Side-chain changes in a minibinder against a Polyporales BTB protein

The starting design is a 66-residue helical minibinder that lays its second helix against the target, a BTB domain-containing protein from Polyporales. All structures and outcomes here are computed, and none has been measured.

Target sequence: MQAKVPETVKAEDLVHKRHSRFYFADGNTIFLVDGVLYNIHRYFLQRDSPVFRDLFSLPERGCGEGSTDQSPVCLEGTRSIDMERFLSILYPPRIGHYDLQTTEEWTSVLELAYKWQFDSVCELAADKLSHVASLVDQVILGRRYGLEKMLLDARVRLCEREAPISLDEGRRLGLDECIVIGEVRQKARANLFATAAMKFDEWDIRMLQKAFQALDS

Starting binder: MPRRLTPEEIRREMEEVRRDQRARGGGPPSLSFLIRVYELAIDILQYGDPEEAEEYIREFRRRRRR

In silico complex, binder last:
């Protein structure tokens, strides 16, 4: 068993440990991420990522890279914790269930999924973030990753709520976002109705979209 | 803000890297190298000047030869 890892080569100075969960005996591609080896199935990468699909379609790469622990595919731009979170989506502990619960965890998944263009995983992460992330985080992430539905919904909710943008929220959102939110909040409320909470109708949503048009362009 | 590379752009970048390797007498590029080129291209497209991006990619290809 030990014979699979040579002791005398440069790789001996960098003997990497196998991940306890995501090193599958029947895996067909070994990745090295942040000093940890992962052995997973190309099928999911090719199915859901046009980037990996194109990368794996180039025949010259097929010279055994990723077939042994000593010749892994290196993902230098990825941290092991982010890889673990992402793989837990591709290999969930139970069908239809995910262990991830926090904004940080789902943001980690979103970032990696966006980078590698896993659109279905981006959609899943956005849906989860819409339920666990603060409205400010949803605006920031929505703008950053082009998540139009989440961004619109979060802006609507910030405008609908009774409480105005707090100082901390404003510092995170930035001046332009705060000014436009203030404009929308004022316009949506008749002058006879203070800053009460409300439910936006189609006219309010359209007015909001127009107000953000210049900022979003 | 973040820009995605289209499938066509991805193929074009990968073919250019492959062509450069062959022109310099190197073997076919590894998957690890192509992955790193993709990651650098993403970073540059999000934050960089196109001329800087070209220069950075060119330097990255040169260093791979060691």
């Amino acid at each position: 068993m030990q014979a699979k890892v040579p002791e005398t080569v440069k790789a001996e100075d960098l003997v990497h440990k196998r991940h306890s969960r995501f090193y599958f005996a029947d895996g067909n591609t070994i990745f090295l991420v942040d000093g940890v080896l992962y052995n997973i199935h190309r099928y999911f990468l090719q199915r859901d990522s046009p980037v990996f699909r194109d990368l794996f379609s180039l025949p010259e790469r097929g010279c055994g890279e990723g077939s042994t622990d000593q010749s892994p595919v290196c993902l230098e731009g990825t941290r092991s914790i982010d890889m673990e979170r992402f793989l837990s989506i591709l290999y969930p502990p139970r069908i239809g269930h995910y262990d991830l619960q926090t904004t940080e965890e789902w943001t980690s998944v979103l970032e990696l999924a966006y980078k590698w263009q896993f659109d279905s995983v981006c959609e899943l992460a956005a849906d989860k973030l819409s339920h666990v992330a603060s409205l400010v985080d949803q605006v920031i992430l929505g703008r950053r990753y082009g998540l139009e539905k989440m961004l619109l919904d979060a802006r609507v909710r910030l405008c609908e709520r009774e409480a105005p943008i707090s100082l901390d929220e404003g510092r995170r959102l930035g001046l332009d976002e705060c000014i436009v939110i203030g404009e929308v909040r004022q316009k949506a409320r008749a002058n006879l109705f203070a800053t009460a909470a409300m439910k936006f109708d189609e006219w309010d949503i359209r007015m909001l979209q127009k107000a953000f048009q210049a900022l979003d362009s | 803000m973040p820009r995605r590379l289209t499938p066509e752009e991805i193929r074009r970048e990968m073919e250019e890297v492959r062509r450069d390797q062959r022109a310099r007498g190197g073997g076919p590029p590894s998957l690890s190298f192509l992955i790193r080129v993709y990651e650098l291209a993403i970073d540059i497209l999000q934050y960089g000047d196109p001329e800087e991006a070209e220069e950075y990619i060119r330097e990255f290809r040169r260093r791979r030869r060691r």

The binder's Leu31, Leu34 and Ile35 gather around the target's Leu55. Binder Ser32 hydrogen-bonds to target Glu65 and Cys74, while binder Tyr38 and Glu39 reach target Lys115 and Trp116. Each trial alters the reference, meaning the best design so far.

The first trial, G27R/I42V, changes a loop glycine and a second-helix isoleucine, neither in steady contact with the target. Under this variant, interaction is predicted to be favoured. The new residues make no steady contact either, so contacts do not explain the gain. Both changes are kept.

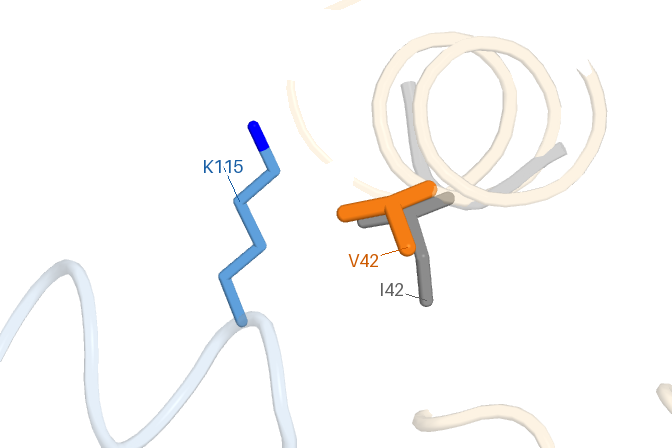
I42V near target Lys115, with the old side chain gray, the new one orange and the target blue. Throughout, dashed lines are the polar contacts of just the one model drawn; a bond that most other predictions lack is treated as absent in the text.

Next comes P28M/L31Y/L34Q. Binder Pro28 grazes target Arg61, Leu31 lies against target Leu55, Phe56 and Val73, and Leu34 also meets Leu55. The variant is predicted to bind more strongly than the reference. Tyr31 keeps those contacts and extends over target Glu65, Gln34 stays on Leu55, and Met28 brushes target Leu58 and Arg61. The binder shifts, bringing its first helix against target Pro50, Tyr114 and Gln117. The broader footprint may explain the gain, and all three changes carry forward.

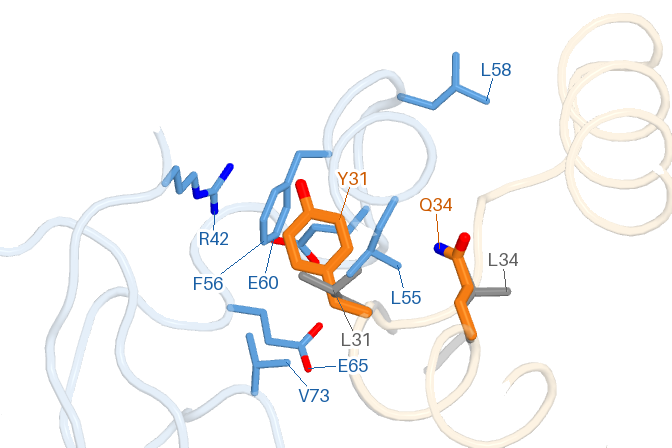
L31Y and L34Q with target Leu55, Phe56, Glu65 and Val73.

E39N/Q46L alters the second helix, where Glu39 touches target Lys115 and hydrogen-bonds to Trp116, and Gln46 rests on target Tyr114. With it in place, the binder is predicted to outbind the reference. Asn39 preserves both contacts, and Leu46 adds target Tyr145, plausibly because leucine suits aromatic neighbours. Binder Asp43 gains a salt bridge to target Lys115, and binder Tyr47 a hydrogen bond to Tyr145. This becomes the reference.

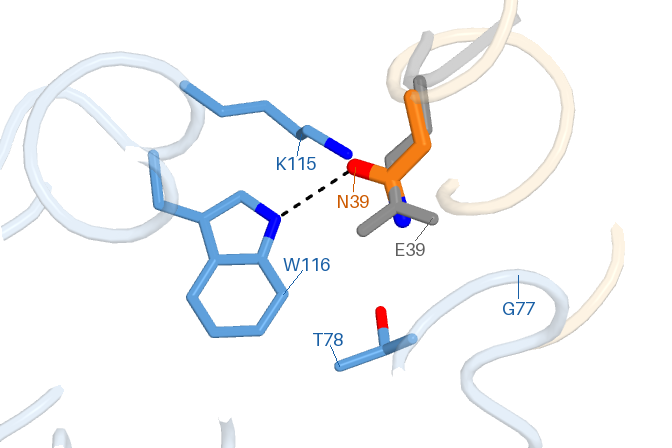
E39N beside target Lys115 and Trp116.

In E15Q/R64V, the first helix's Glu15 sits against the like-charged target Asp54, while the third helix's Arg64 has no steady partner. Due to these changes, the modelled interaction is reinforced. Gln15 stays on Asp54 and hydrogen-bonds to target Ser57, and the backbone of Val64 bonds to target Arg61. Relief of charge repulsion is a likely contributor. The pair is retained.

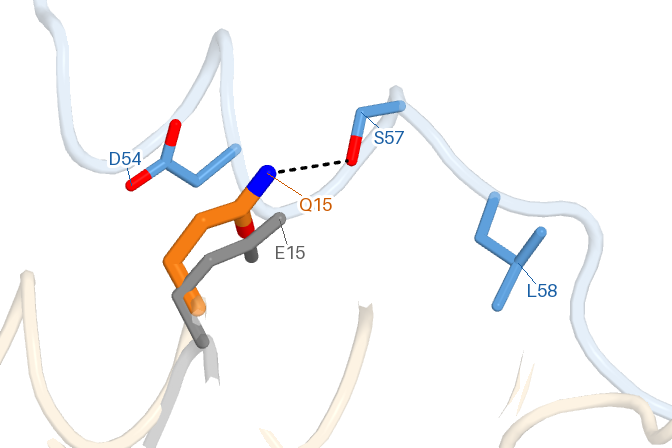
E15Q with target Asp54 and Ser57.

Now consider S30A/Y38H. Loop residue Ser30 skims target Glu60 and Glu65, while Tyr38 touches target Val51 and Lys115 and hydrogen-bonds to Gln117 and the Lys115 backbone. Under this variant, interaction is predicted to be strongly disfavoured. Ala30 makes a backbone bond to Glu65, but His38 loses the Gln117 bond, and the binder shifts, giving up first-helix contacts. Histidine may be too short to replace tyrosine, though the two changes are not separated. The reference stands.

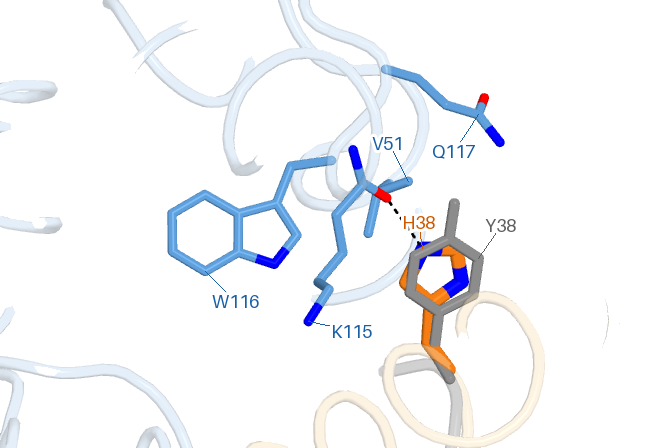
Y38H among target Val51, Lys115, Trp116 and Gln117.

R18N/R22S replaces first-helix arginines that lean on target Asp54 and Leu58, respectively. Binding is expected to be on par with the reference. Asn18 only brushes Leu58, Ser22 only brushes target Pro59, and binder Met28 loses a backbone bond to target Arg61. These contacts seem dispensable, but the changes are not adopted.

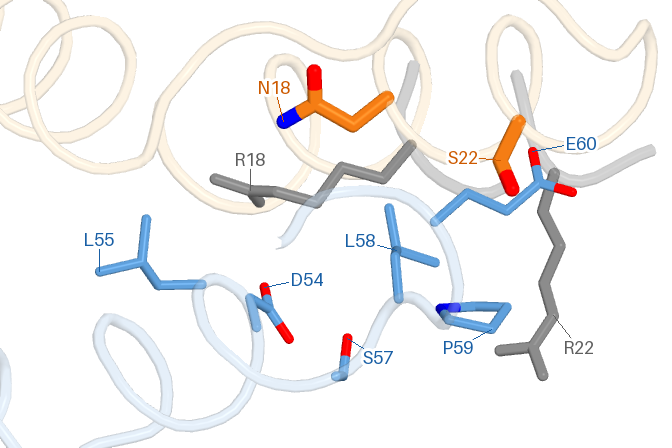
R18N and R22S near target Asp54, Leu58 and Pro59.

R18H/S30N/Y31K revisits Arg18, on target Asp54, and Ser30, near target Glu65, along with Tyr31, which spans target Leu55, Phe56, Glu60, Glu65 and Val73. In the model, this binder appears to underperform the reference. His18 has no steady contact, Asn30 meets Glu65, and Lys31 forms a salt bridge with Glu60 but no longer lies over Glu65. A charge pair may be a poor trade for the ring's broad surface. The variant is dropped.

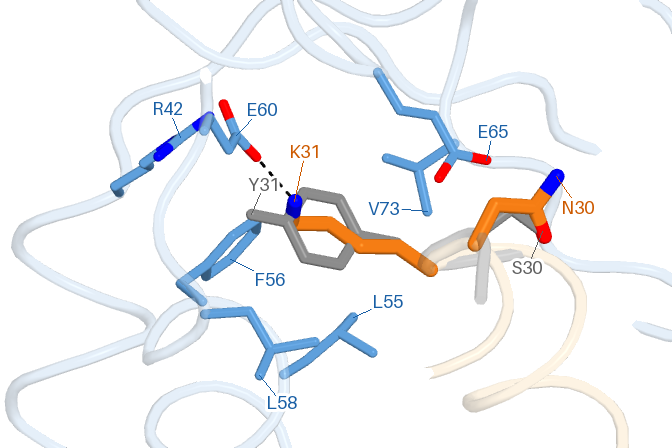
Y31K and S30N with target Leu55, Phe56, Glu60 and Glu65.

Q15K/V64P changes Gln15, which touches target Asp54 and bonds to Ser57, and Val64, whose backbone bonds to target Arg61. Due to this pair, the predicted interaction is severely undermined. Lys15 gains a salt bridge to Asp54 but loses Ser57. Pro64 makes no steady contact, and binder Arg27 and Met28 release Arg61. Proline lacks a backbone NH and may distort the third helix, although lysine could share the blame. Neither is kept.

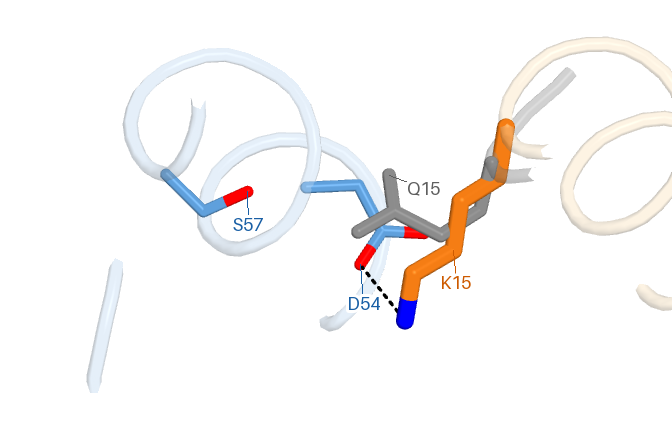
Q15K beside target Asp54 and Ser57.

In M1F/Y31P, the binder's terminal Met1 touches target Ser217, and Tyr31 covers the patch around target Phe56. Under this variant, interaction is expected to be disfavoured. Phe1 finds no steady partner, and Pro31 loses Phe56, Glu60 and the backbone bond to Glu65. Proline cannot donate that bond and is probably too small here. The reference is unchanged.

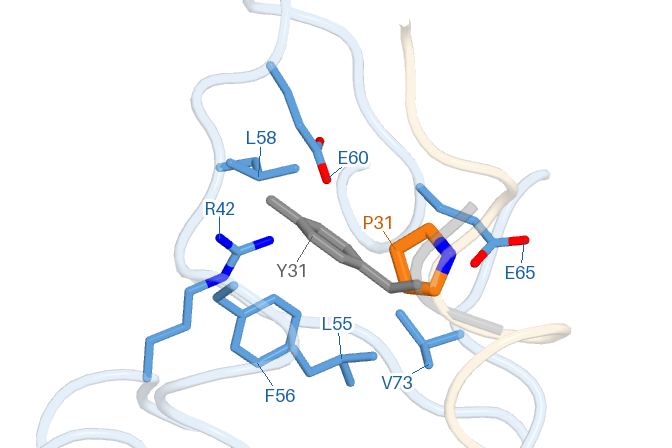
Y31P with target Leu55, Phe56, Glu65 and Val73.

R18E/R63P replaces Arg18, against target Asp54, and the third helix's Arg63, which grazes target Arg61. The variant is predicted to bind far more weakly than the reference. Glu18 merely brushes target Leu58, Pro63 has no steady contact, and binder Arg11 no longer rests on Asp54. Since asparagine was tolerated at position 18, an acid near Asp54 or a proline in the helix is a likelier cause than losing Arg18. Both changes are discarded.

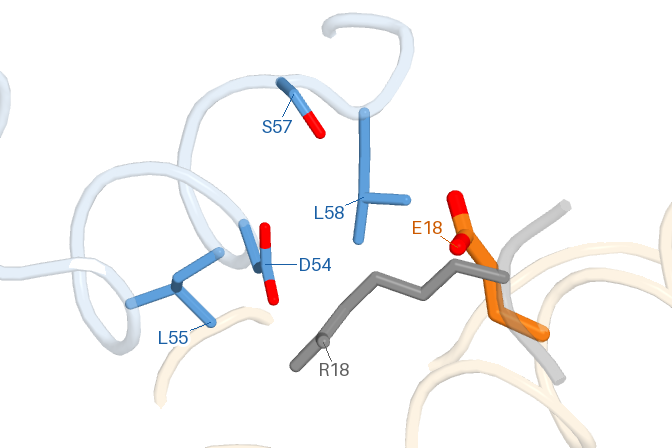
R18E near target Asp54 and Leu58.

L45A/E54R changes binder Leu45 and Glu54, in the second and third helices, neither steadily touching the target. With it in place, the binder is predicted to outbind the reference. The replacements also lack steady contacts. Elsewhere, binder Pro7 settles against target Gln117 and binder Leu46 leaves target Tyr114, which hardly explains the gain. Both changes carry forward.

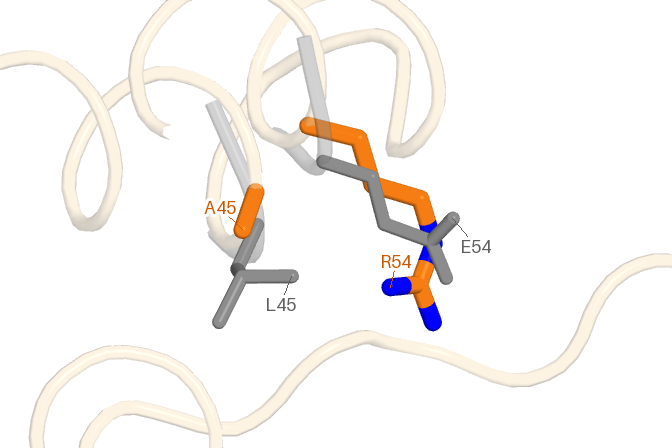
L45A and E54R, with no target residue close enough to draw.

Next is R11W/S32E. In the first helix, Arg11 touches target Pro50 and Val51 and forms a salt bridge with Asp54, while Ser32 hydrogen-bonds to target Glu65 and the Cys74 backbone. Due to these changes, the computed interaction is badly undermined. Trp11 loses Pro50 and trades the salt bridge for a hydrogen bond. Glu32 loses serine's side-chain bonds and puts negative charge beside Glu65. Either could be costly, and the reference stays.

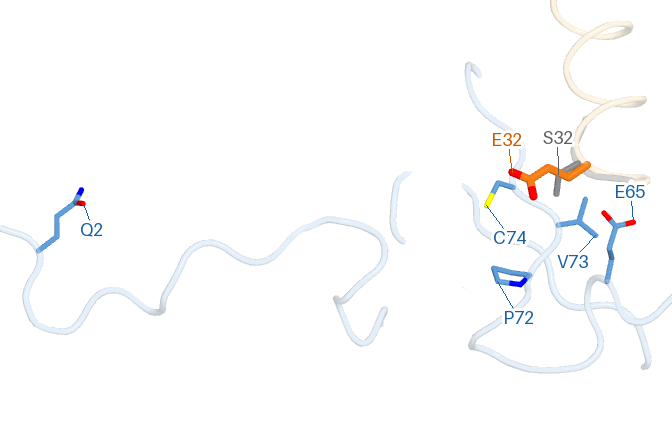
S32E with target Glu65 and Cys74.

I35L/Y47E alters Ile35, against target Leu75, and Tyr47, which rests on target Arg144 and bonds to Tyr145. Under this variant, predicted interaction is essentially unaffected. Leu35 adds target Phe52 and Leu55, while Glu47 exchanges the ring's contacts for a salt bridge to Arg144. Gains and losses may cancel, and neither change is adopted.

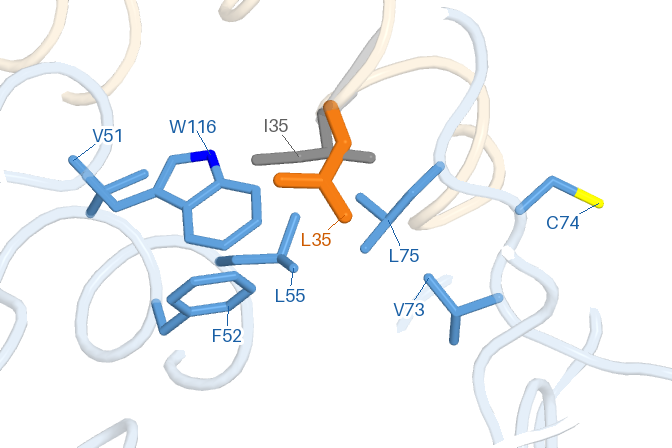
I35L among target Phe52, Leu55 and Leu75.

I35L/L40G again changes Ile35, on target Leu75, now with Leu40, which has no steady partner. The variant is expected to bind about as well as the reference. Leu35 again reaches target Phe52 and Leu55, and Gly40 makes no steady contact. This nonpolar site seems to accept either isomer. The reference holds.

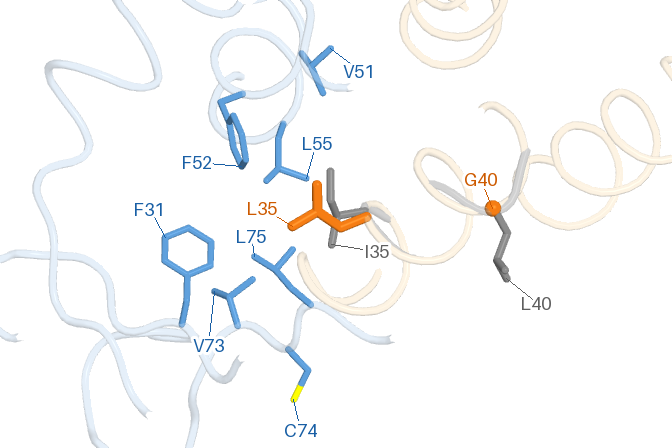
I35L and L40G with target Phe52, Leu55 and Leu75.

Y31R/R63P changes Tyr31, on the patch around target Phe56, and Arg63, now without steady contact. In the model, this binder appears to underperform the reference. Arg31 keeps the nonpolar contacts and forms a salt bridge with target Glu60, but approaches the like-charged target Arg42. Pro63 makes no steady contact. Repulsion, loss of the ring or helix distortion could each contribute, and the variant is set aside.

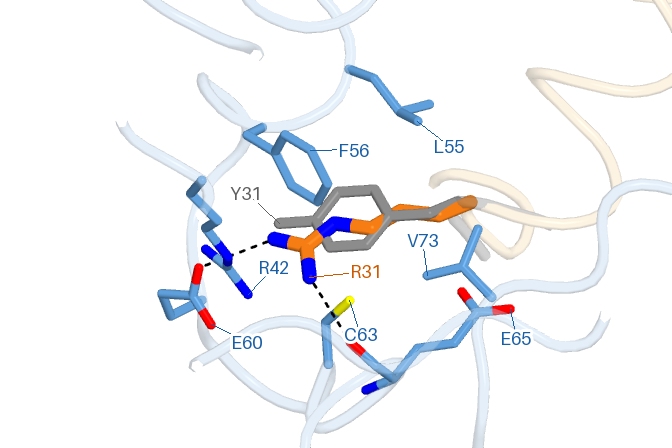
Y31R with target Arg42, Phe56, Glu60 and Glu65.

The best design is therefore the one reached with L45A/E54R. It carries E15Q/G27R/P28M/L31Y/L34Q/E39N/I42V/L45A/Q46L/E54R/R64V and is predicted to bind far better than the start, with a confidently modelled interface.

Final binder: MPRRLTPEEIRREMQEVRRDQRARGGRMPSYSFQIRVYNLAVDIALYGDPEEAREYIREFRRRVRR

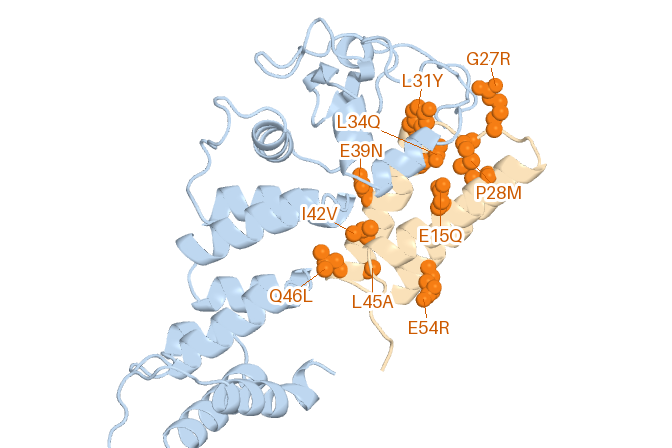
The final complex, target pale blue and binder pale orange, with changed side chains as orange spheres.

Since changes always came in groups, advice on single positions is inference. The predictions favour a second helix with tyrosine at 31 over target Leu55, Phe56 and Val73, a small hydrogen-bonding serine at 32 beside target Glu65, and isoleucine or leucine at 35 against target Leu75. Further along, they favour tyrosine at 38 reaching target Gln117, asparagine at 39 and aspartate at 43 around target Lys115, and leucine at 46 against target Tyr145. On the first helix, they favour arginine at 11 and neutral glutamine at 15 facing target Asp54. They argue against acids beside target Asp54 or Glu65, positive residues at binder position 31, and proline at 31, 63 or 64. A new salt bridge alone is no assurance of better predicted binding.